Side-chain swaps in a minibinder against PilT

The binder covers a mostly helical surface of the bacterial twitching motility protein PilT, where aromatic and aliphatic side chains lie among charged and polar ones, with a few loop residues completing the site. The binder is a 93-residue minibinder that meets this surface mainly through helices 1, 3 and 5. All structures are computer models, and all effects on binding are predicted from them rather than measured.

Target sequence: MTVDFVDANILLYAYDVAAGEKHEVASALVDRLWRERRGAFSVQVLQEFYVSATRKIAKTMGPDVAVDTLKNLVRWRVHSPLPDDVIAAATLSSRHRLSFWDAMIVRSAAELRCDTLWTEELNDGQVIEGVRVANPFAHT

Starting binder sequence: SDDEDFIERQAKRFAKAIGKDPDKKKHVDKFKKAVAKMLEKLSPFQLDMILQAFHHQQADKSQEKFLKNFDELEKLVLEGKTVEELEKLVEEN

Computed backbone of the complex, before any changes:
Amino acid sequence: MTVDFVDANILLYAYDVAAGEKHEVASALVDRLWRERRGAFSVQVLQEFYVSATRKIAKTMGPDVAVDTLKNLVRWRVHSPLPDDVIAAATLSSRHRLSFWDAMIVRSAAELRCDTLWTEELNDGQVIEGVRVANPFAHT
Amino acid sequence: SDDEDFIERQAKRFAKAIGKDPDKKKHVDKFKKAVAKMLEKLSPFQLDMILQAFHHQQADKSQEKFLKNFDELEKLVLEGKTVEELEKLVEEN
């Protein structure tokens, strides 16, 4: 059984009812992955989600709400990076011209053996370390 | 089960929202039953998202109004309203 990796921005749109069409697309994707039990992310995604949800979106979550949401999210598959993952990501960053933090996301998706990494930040359709990058908002 | 943990946490949050002790069973049982029924229609993600929006919209409401709006939300979920319809109704109330 394969899983799909969801980055923090996609997860944020899924919880941001004020984000218009991006909310509709992201919430449908996250719901499908939830129902199919095929969703994944990493500790980094959860960290980025918490900071952004409590501080950056238009309708911020209170901290107690955000913690309760995190308790639901940790039911997905969650990659917890090890020191060797940092080393691998540094190599990926150089090899593929990724930011280090994007390389950490790709590394986590690869370690979970995800088919697809859902993100806005990378090139749609690119394959890195056996993981296909897909932008759910691509209108082509 | 994971659904039982979700149901318990949401029920305690509702009890707290109306000023009741969330650790007392009598204050959470109504909400546990309601949440469990709504999960027959919505995924845990969909329900979590709708309930988060509901708590945000109801934050300044009286206990009486909160409970009336919660009962209406439960009714609409059980009637099979779509997530989009539920989001609009929560934002309007």

Each trial makes one or more swaps in the binder and is compared with the reference, the best design up to that point. The starting design is the first reference.

In trial 1, the likely effect of Gln10 to Thr is that binding gets neither stronger nor weaker. Neither side chain makes a consistent contact from this helix 1 position. Nearby, binder Arg13 trades its contact with target Val65 for a salt bridge to target Asp68. The reference is unchanged.

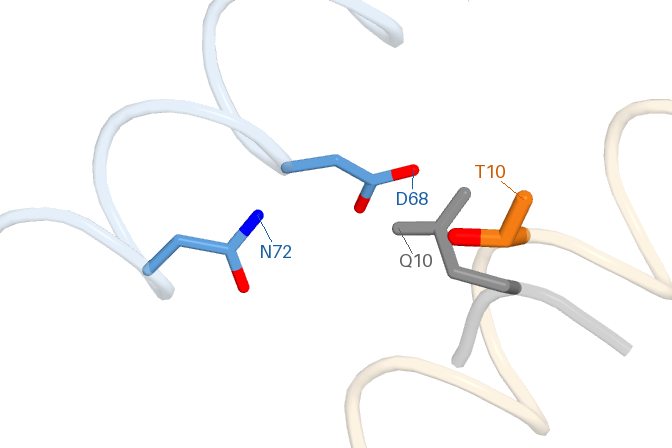
Gln10 to Thr, with the old side chain in gray, the new one in orange, and target Asp68 and Asn72 in blue. Each close-up shows one of several predicted models, with close polar atoms joined by dashes; the discussion ignores those that don't recur across predictions.

Trial 2 swaps Pro44 to Val, and if tested, this variant should come out ahead of the reference. Both residues rest against target Trp34 from the start of helix 3. Valine may fit the indole ring better or suit the local backbone, although the contacts do not distinguish the two residues. Val44 is carried forward.

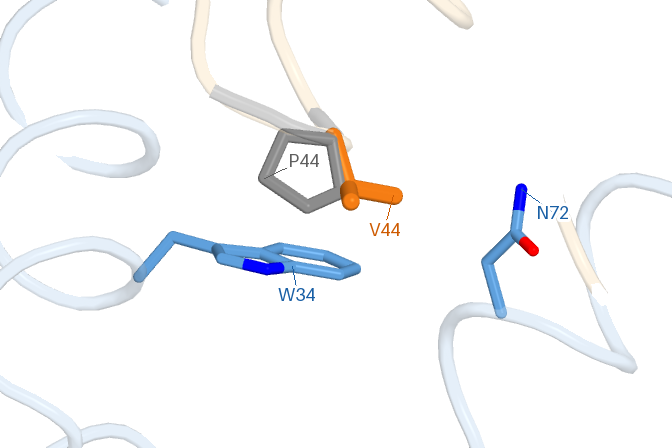
Pro44 to Val, with target Trp34 and Asn72.

In trial 3, the predicted affinity conferred by Glu84 to Lys exceeds that of the reference. The glutamate on helix 5 sits close to target Glu24, whereas lysine forms a salt bridge with it. Turning repulsion into attraction plausibly outweighs the accompanying loss of a bridge between binder Glu91 and target Lys59. Lys84 joins the reference.

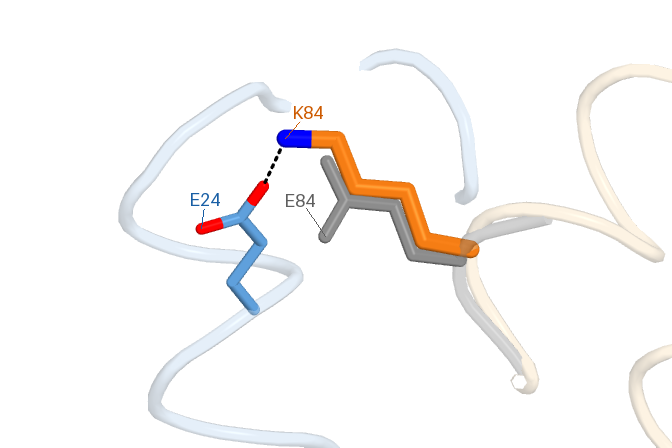
Glu84 to Lys, with target Glu24.

Trial 4 examines Arg13 to Lys, and the computed result for binding is parity with the reference. The arginine on helix 1 only grazes target Val65 and Asp68, while lysine makes a salt bridge to that aspartate. The new pair brings no evident benefit, perhaps because it costs both partners some solvation. Arg13 stays.

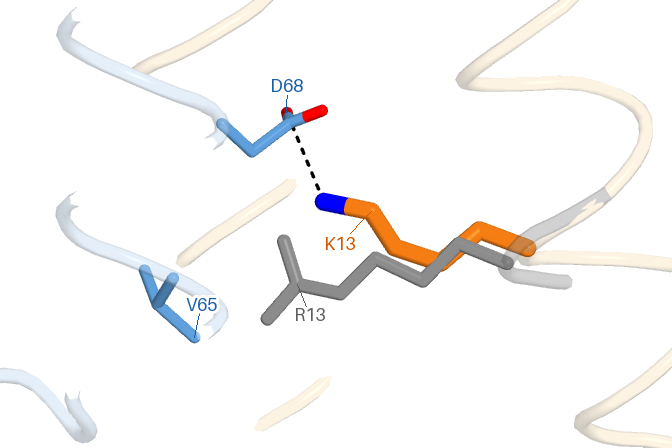
Arg13 to Lys, with target Val65 and Asp68.

In trial 5, the binder with Asp48 to Leu is expected to bind far less avidly than the reference. The aspartate, on helix 3, hydrogen bonds to target Tyr15 and Asn72, despite lying near the like charge of target Asp68. The leucine variant cannot be placed reliably on the target, so its contacts are unknown. A hydrocarbon side chain cannot make those hydrogen bonds, which is a probable cause. The swap is dropped.

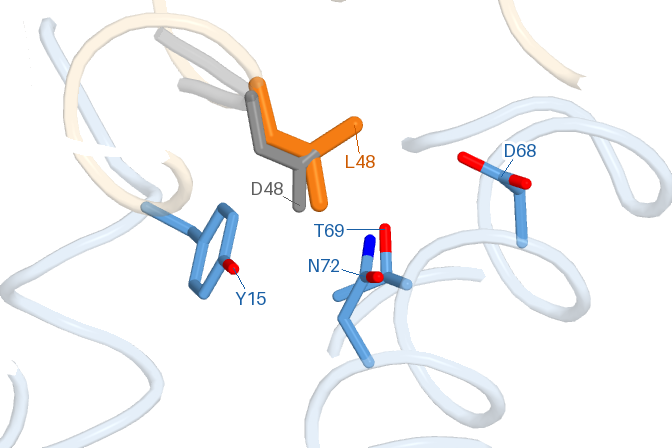
Asp48 to Leu, with target Tyr15, Asp68, Thr69 and Asn72.

In trial 6, the likely effect of Asp48 to Thr is that binding gets weaker. Threonine keeps the hydrogen bond to target Asn72 and removes the charge near target Asp68, but loses the bond to target Tyr15. This suggests that reaching the tyrosine is worth more than relieving the repulsion. The reference keeps Asp48.

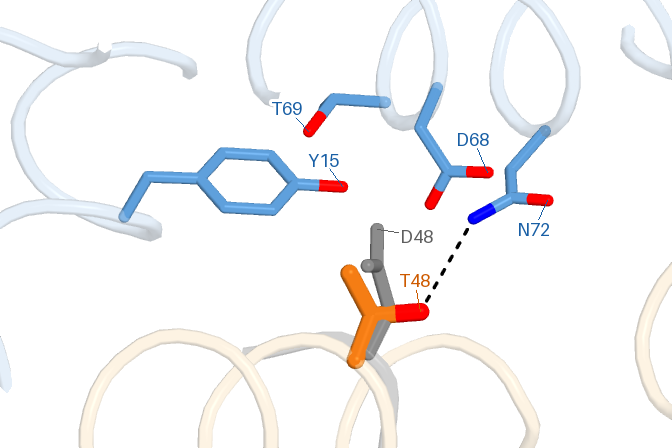
Asp48 to Thr, with target Tyr15, Asp68, Thr69 and Asn72.

Trial 7 combines Asp3 to Val with Val44 to Asp, and if tested, the pair should come out far behind the reference. On helix 1, Val3 gives up a salt bridge to target Arg75 and hardly reaches it. Binder Asp44 and Asp2 each pair with that arginine instead, while binder Arg9 and Gln10 lose hydrogen bonds to target Asp68. Asp44 still lies against target Trp34, where a carboxylate is probably a poor replacement for a nonpolar group. The two effects cannot be separated, and neither swap is kept.

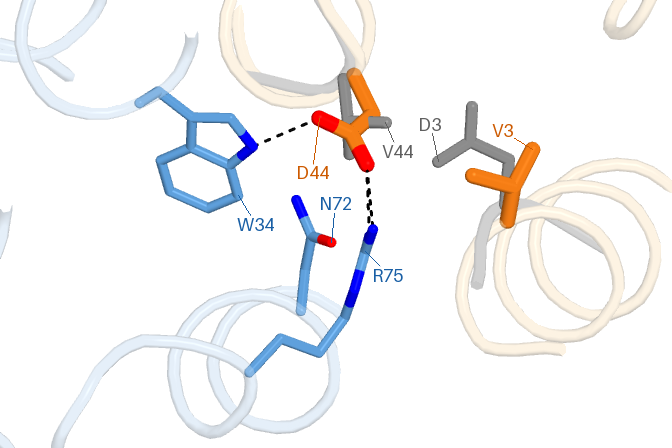
Val44 to Asp and Asp3 to Val, with target Trp34, Asn72 and Arg75.

In trial 8, the modelled affinity conferred by Val44 to Ile together with Gln52 to Val exceeds that of the reference. Both lie on helix 3. Isoleucine keeps the contact with target Trp34 and offers more nonpolar surface. Gln52 touches target Tyr15 and Val65 and hydrogen bonds to target Thr69, whereas valine settles against target Met61 and Val65. Binder Asp2 and Arg13 also gain packing contacts, and binder Asp3 loses its bridge to target Arg75. A better hydrophobic fit could explain the gain, but neither swap can be credited alone. Both are carried forward.

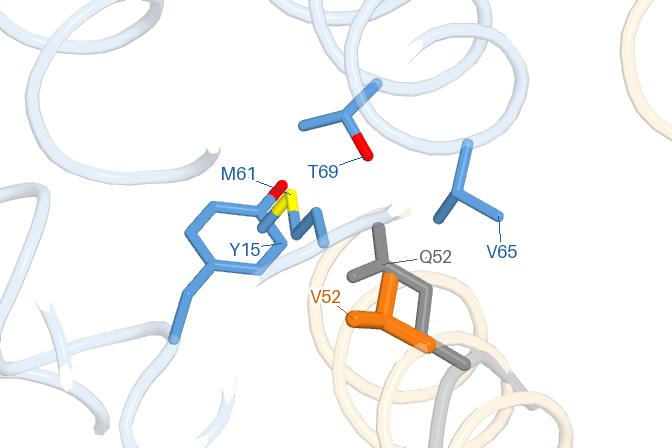
Gln52 to Val, with target Tyr15, Met61, Val65 and Thr69.

Trial 9 examines Asp2 to Gln with Phe45 to Leu, and the predicted result is a large loss of binding relative to the reference. Position 2, on helix 1, touches target Arg75 either way. Phe45, on helix 3, fills a pocket lined by target Ala14, Tyr15, Ser27, Val30, Asp31 and Trp34. Leucine reaches only target Trp34 and Trp76, and binder Met49 leaves target His23 to take up part of the pocket. Losing the ring is the more plausible cause, though it is not tried alone. Both swaps are discarded.

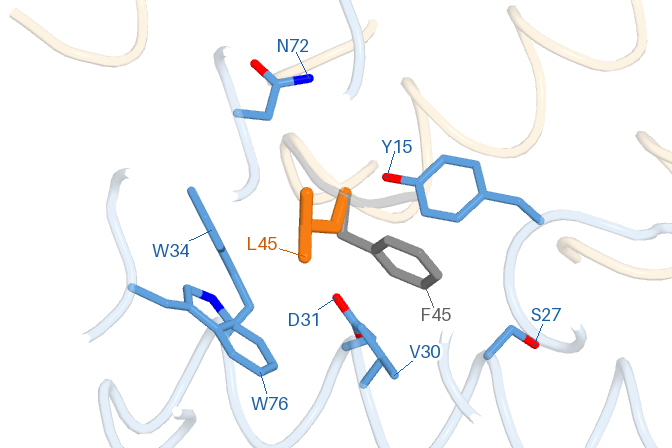
Phe45 to Leu, with target Tyr15, Ser27, Val30, Asp31, Trp34, Asn72 and Trp76.

In trial 10, the binder with Asp2 to Pro and Glu87 to Gln is predicted to bind much less avidly than the reference. Proline retains only a glancing contact with target Arg75. On helix 5, Gln87 reproduces the glutamate's packing against target Val17 and His23 and its hydrogen bond to the histidine. Each swap removes a negative charge, but the contacts do not explain so large a loss. The reference stands.

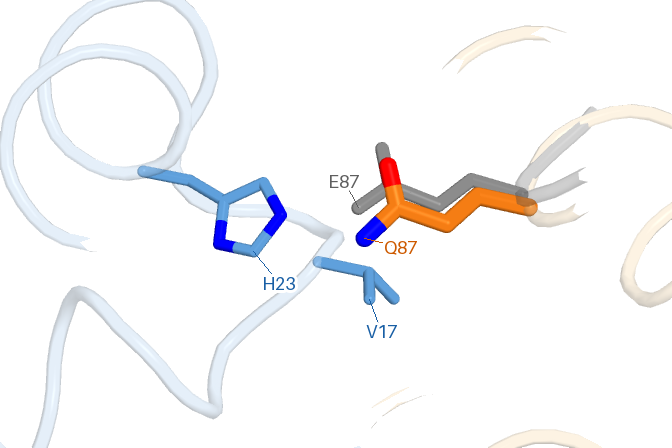
Glu87 to Gln, with target Val17 and His23.

In trial 11, the likely effect of Gln46 to Glu is that binding gets much weaker. The helix 3 glutamine hydrogen bonds to target Asp31 and Arg35. Glutamate has almost the same shape and still touches the aspartate, but it loses those bonds. Replacing a hydrogen bond donor with a negative charge beside a target carboxylate probably accounts for the penalty. Gln46 is retained.

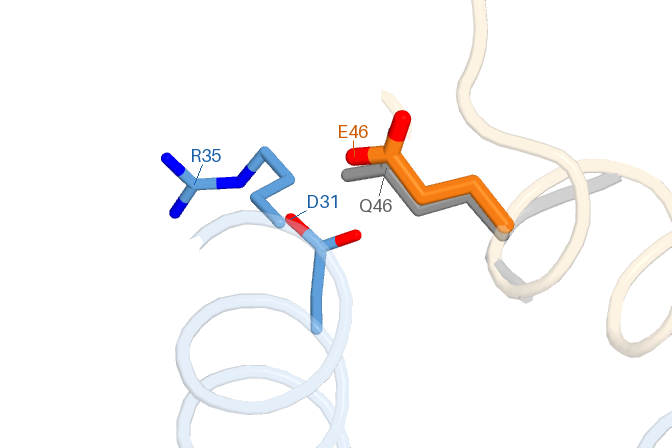
Gln46 to Glu, with target Asp31 and Arg35.

Trial 12 swaps Lys84 to Arg, and if tested, it should fall far behind the reference. Both side chains form a salt bridge with target Glu24, so the contacts leave the difference unexplained. Positive charge alone appears insufficient here, and the bulkier guanidinium group may fit less well. Lys84 stays.

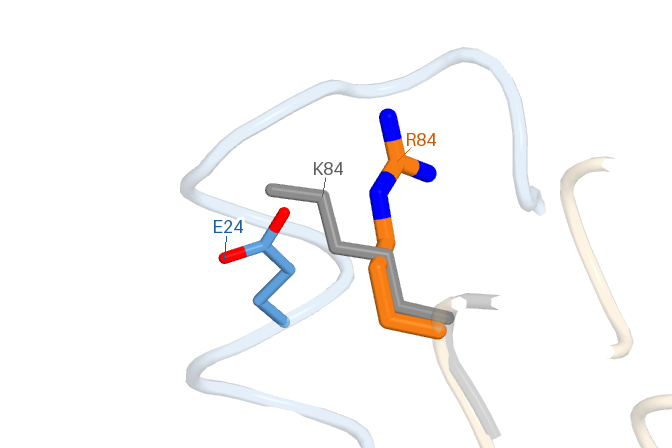
Lys84 to Arg, with target Glu24.

In trial 13, the computed affinity conferred by Arg13 to Leu exceeds that of the reference. In this background the arginine bridges to target Asp64 and lies against target Val65 and Asp68. Leucine packs against both aspartates, binder Lys16 takes over the bridge to target Asp64, and binder Arg9 gains packing against target Asp68. Further away, binder Gln46 loses its hydrogen bond to target Asp31. A compact nonpolar residue may let helix 1 seat better while its neighbors supply the charge. Leu13 enters the reference.

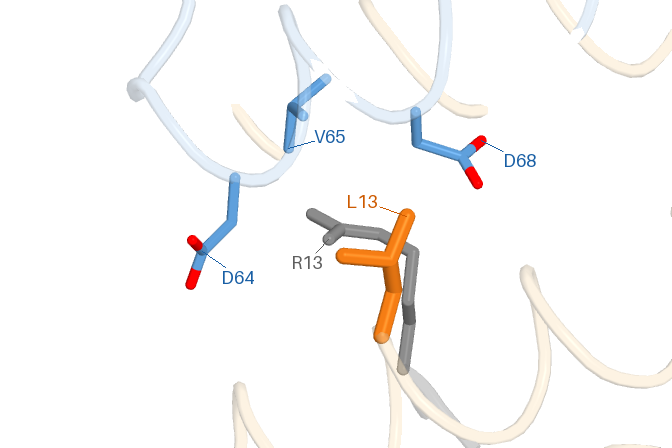
Arg13 to Leu, with target Asp64, Val65 and Asp68.

Trial 14 examines Asp2 to Glu with Met49 to Val, and the predicted result is a gain in binding over the reference. Asp2 forms a salt bridge with target Arg75. The longer glutamate lies along that arginine, hydrogen bonds to target Trp34 and bridges to target Arg37. On helix 3, Val49 keeps methionine's contact with target Tyr15 but gives up target Val17 and His23, and binder Glu87 gains packing against the histidine. Either the longer reach at position 2 or the smaller residue at 49 could be responsible. Both swaps are carried forward.

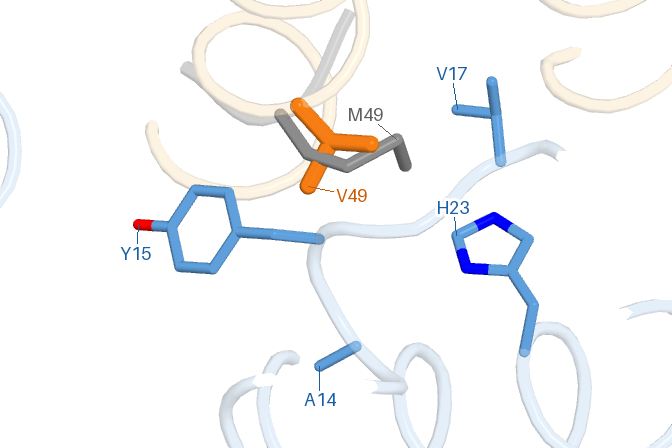
Met49 to Val, with target Ala14, Tyr15, Val17 and His23.

In trial 15, the binder with Arg9 to Asn is expected to bind about as avidly as the reference. From helix 1, the arginine forms a salt bridge with target Asp68 and hydrogen bonds to its backbone, and it also touches target Lys71 and hydrogen bonds to target Asn72. Asparagine merely brushes target Asp68 and Lys71, while binder Leu13 gains contact with target Val65. That packing may compensate, or the arginine may contribute less than its contacts suggest. Arg9 remains.

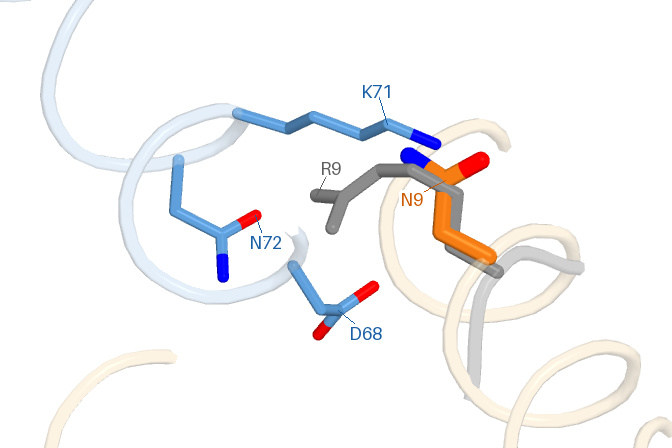
Arg9 to Asn, with target Asp68, Lys71 and Asn72.

In trial 16, the likely effect of Asp48 to Asn is that binding gets neither stronger nor weaker. Asparagine preserves the hydrogen bonds to target Tyr15 and Asn72 and the packing against the tyrosine, without placing a charge near target Asp68. Taken with the leucine and threonine variants, this suggests that the hydrogen bonds matter more here than the charge. Asp48 is kept.

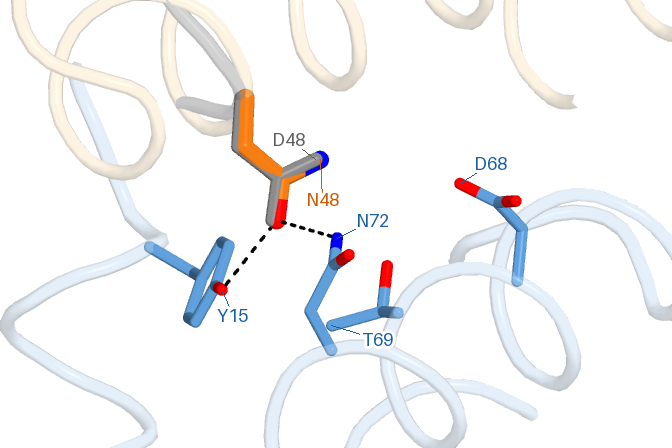
Asp48 to Asn, with target Tyr15, Asp68, Thr69 and Asn72.

Trial 17 swaps Glu91 to Leu, and if tested, it should come out level with the reference. The helix 5 glutamate touches target Val17 and forms a salt bridge with target Lys59, and leucine packs against both of these loop residues. Nonpolar contact may offset the lost ion pair. Elsewhere, binder Glu2 replaces binder Asp5 in a bridge to target Arg75. The swap is not adopted.

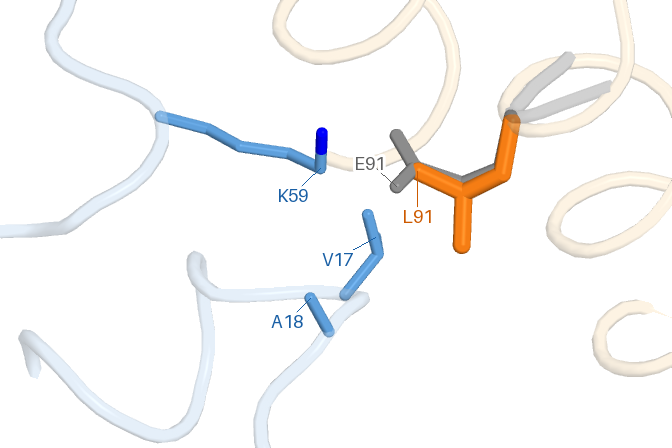
Glu91 to Leu, with target Val17, Ala18 and Lys59.

The best design overall is the one from trial 14, which is predicted to bind far better than the start and has a confidently modelled interface. Its net swaps are Asp2 to Glu, Arg13 to Leu, Pro44 to Ile, Met49 to Val, Gln52 to Val and Glu84 to Lys.

Final binder sequence: SEDEDFIERQAKLFAKAIGKDPDKKKHVDKFKKAVAKMLEKLSIFQLDVILVAFHHQQADKSQEKFLKNFDELEKLVLEGKTVKELEKLVEEN

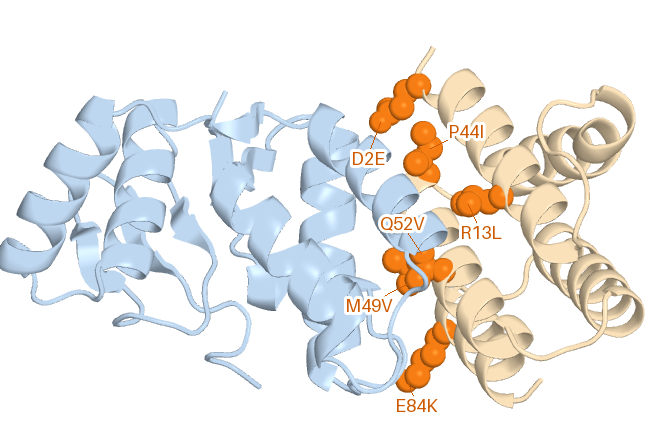
The whole final complex, with the target in pale blue, the binder in pale orange and the side chains that differ from the start as orange spheres.

The predictions favor an interface centered on binder helix 3. They point to phenylalanine at 45 in the pocket between target Tyr15 and Trp34, a branched nonpolar residue at 44, neutral glutamine at 46, and aspartate or asparagine at 48 to bond with target Tyr15 and Asn72. On the flanking helices they favor leucine at 13 and lysine at 84, opposite target Glu24. Valines at 49 and 52 and glutamates at 2 and 87 also belong to the preferred set, though, like Phe45 and Ile44, they are supported only by paired swaps. Binder positions 9, 10 and 91 tolerate the replacements tried. The predictions argue against acidic residues facing target Asp31 or Glu24, a side chain at 48 that misses either hydrogen bond, arginine at 84, and probably a charge at 44 or a smaller side chain at 45.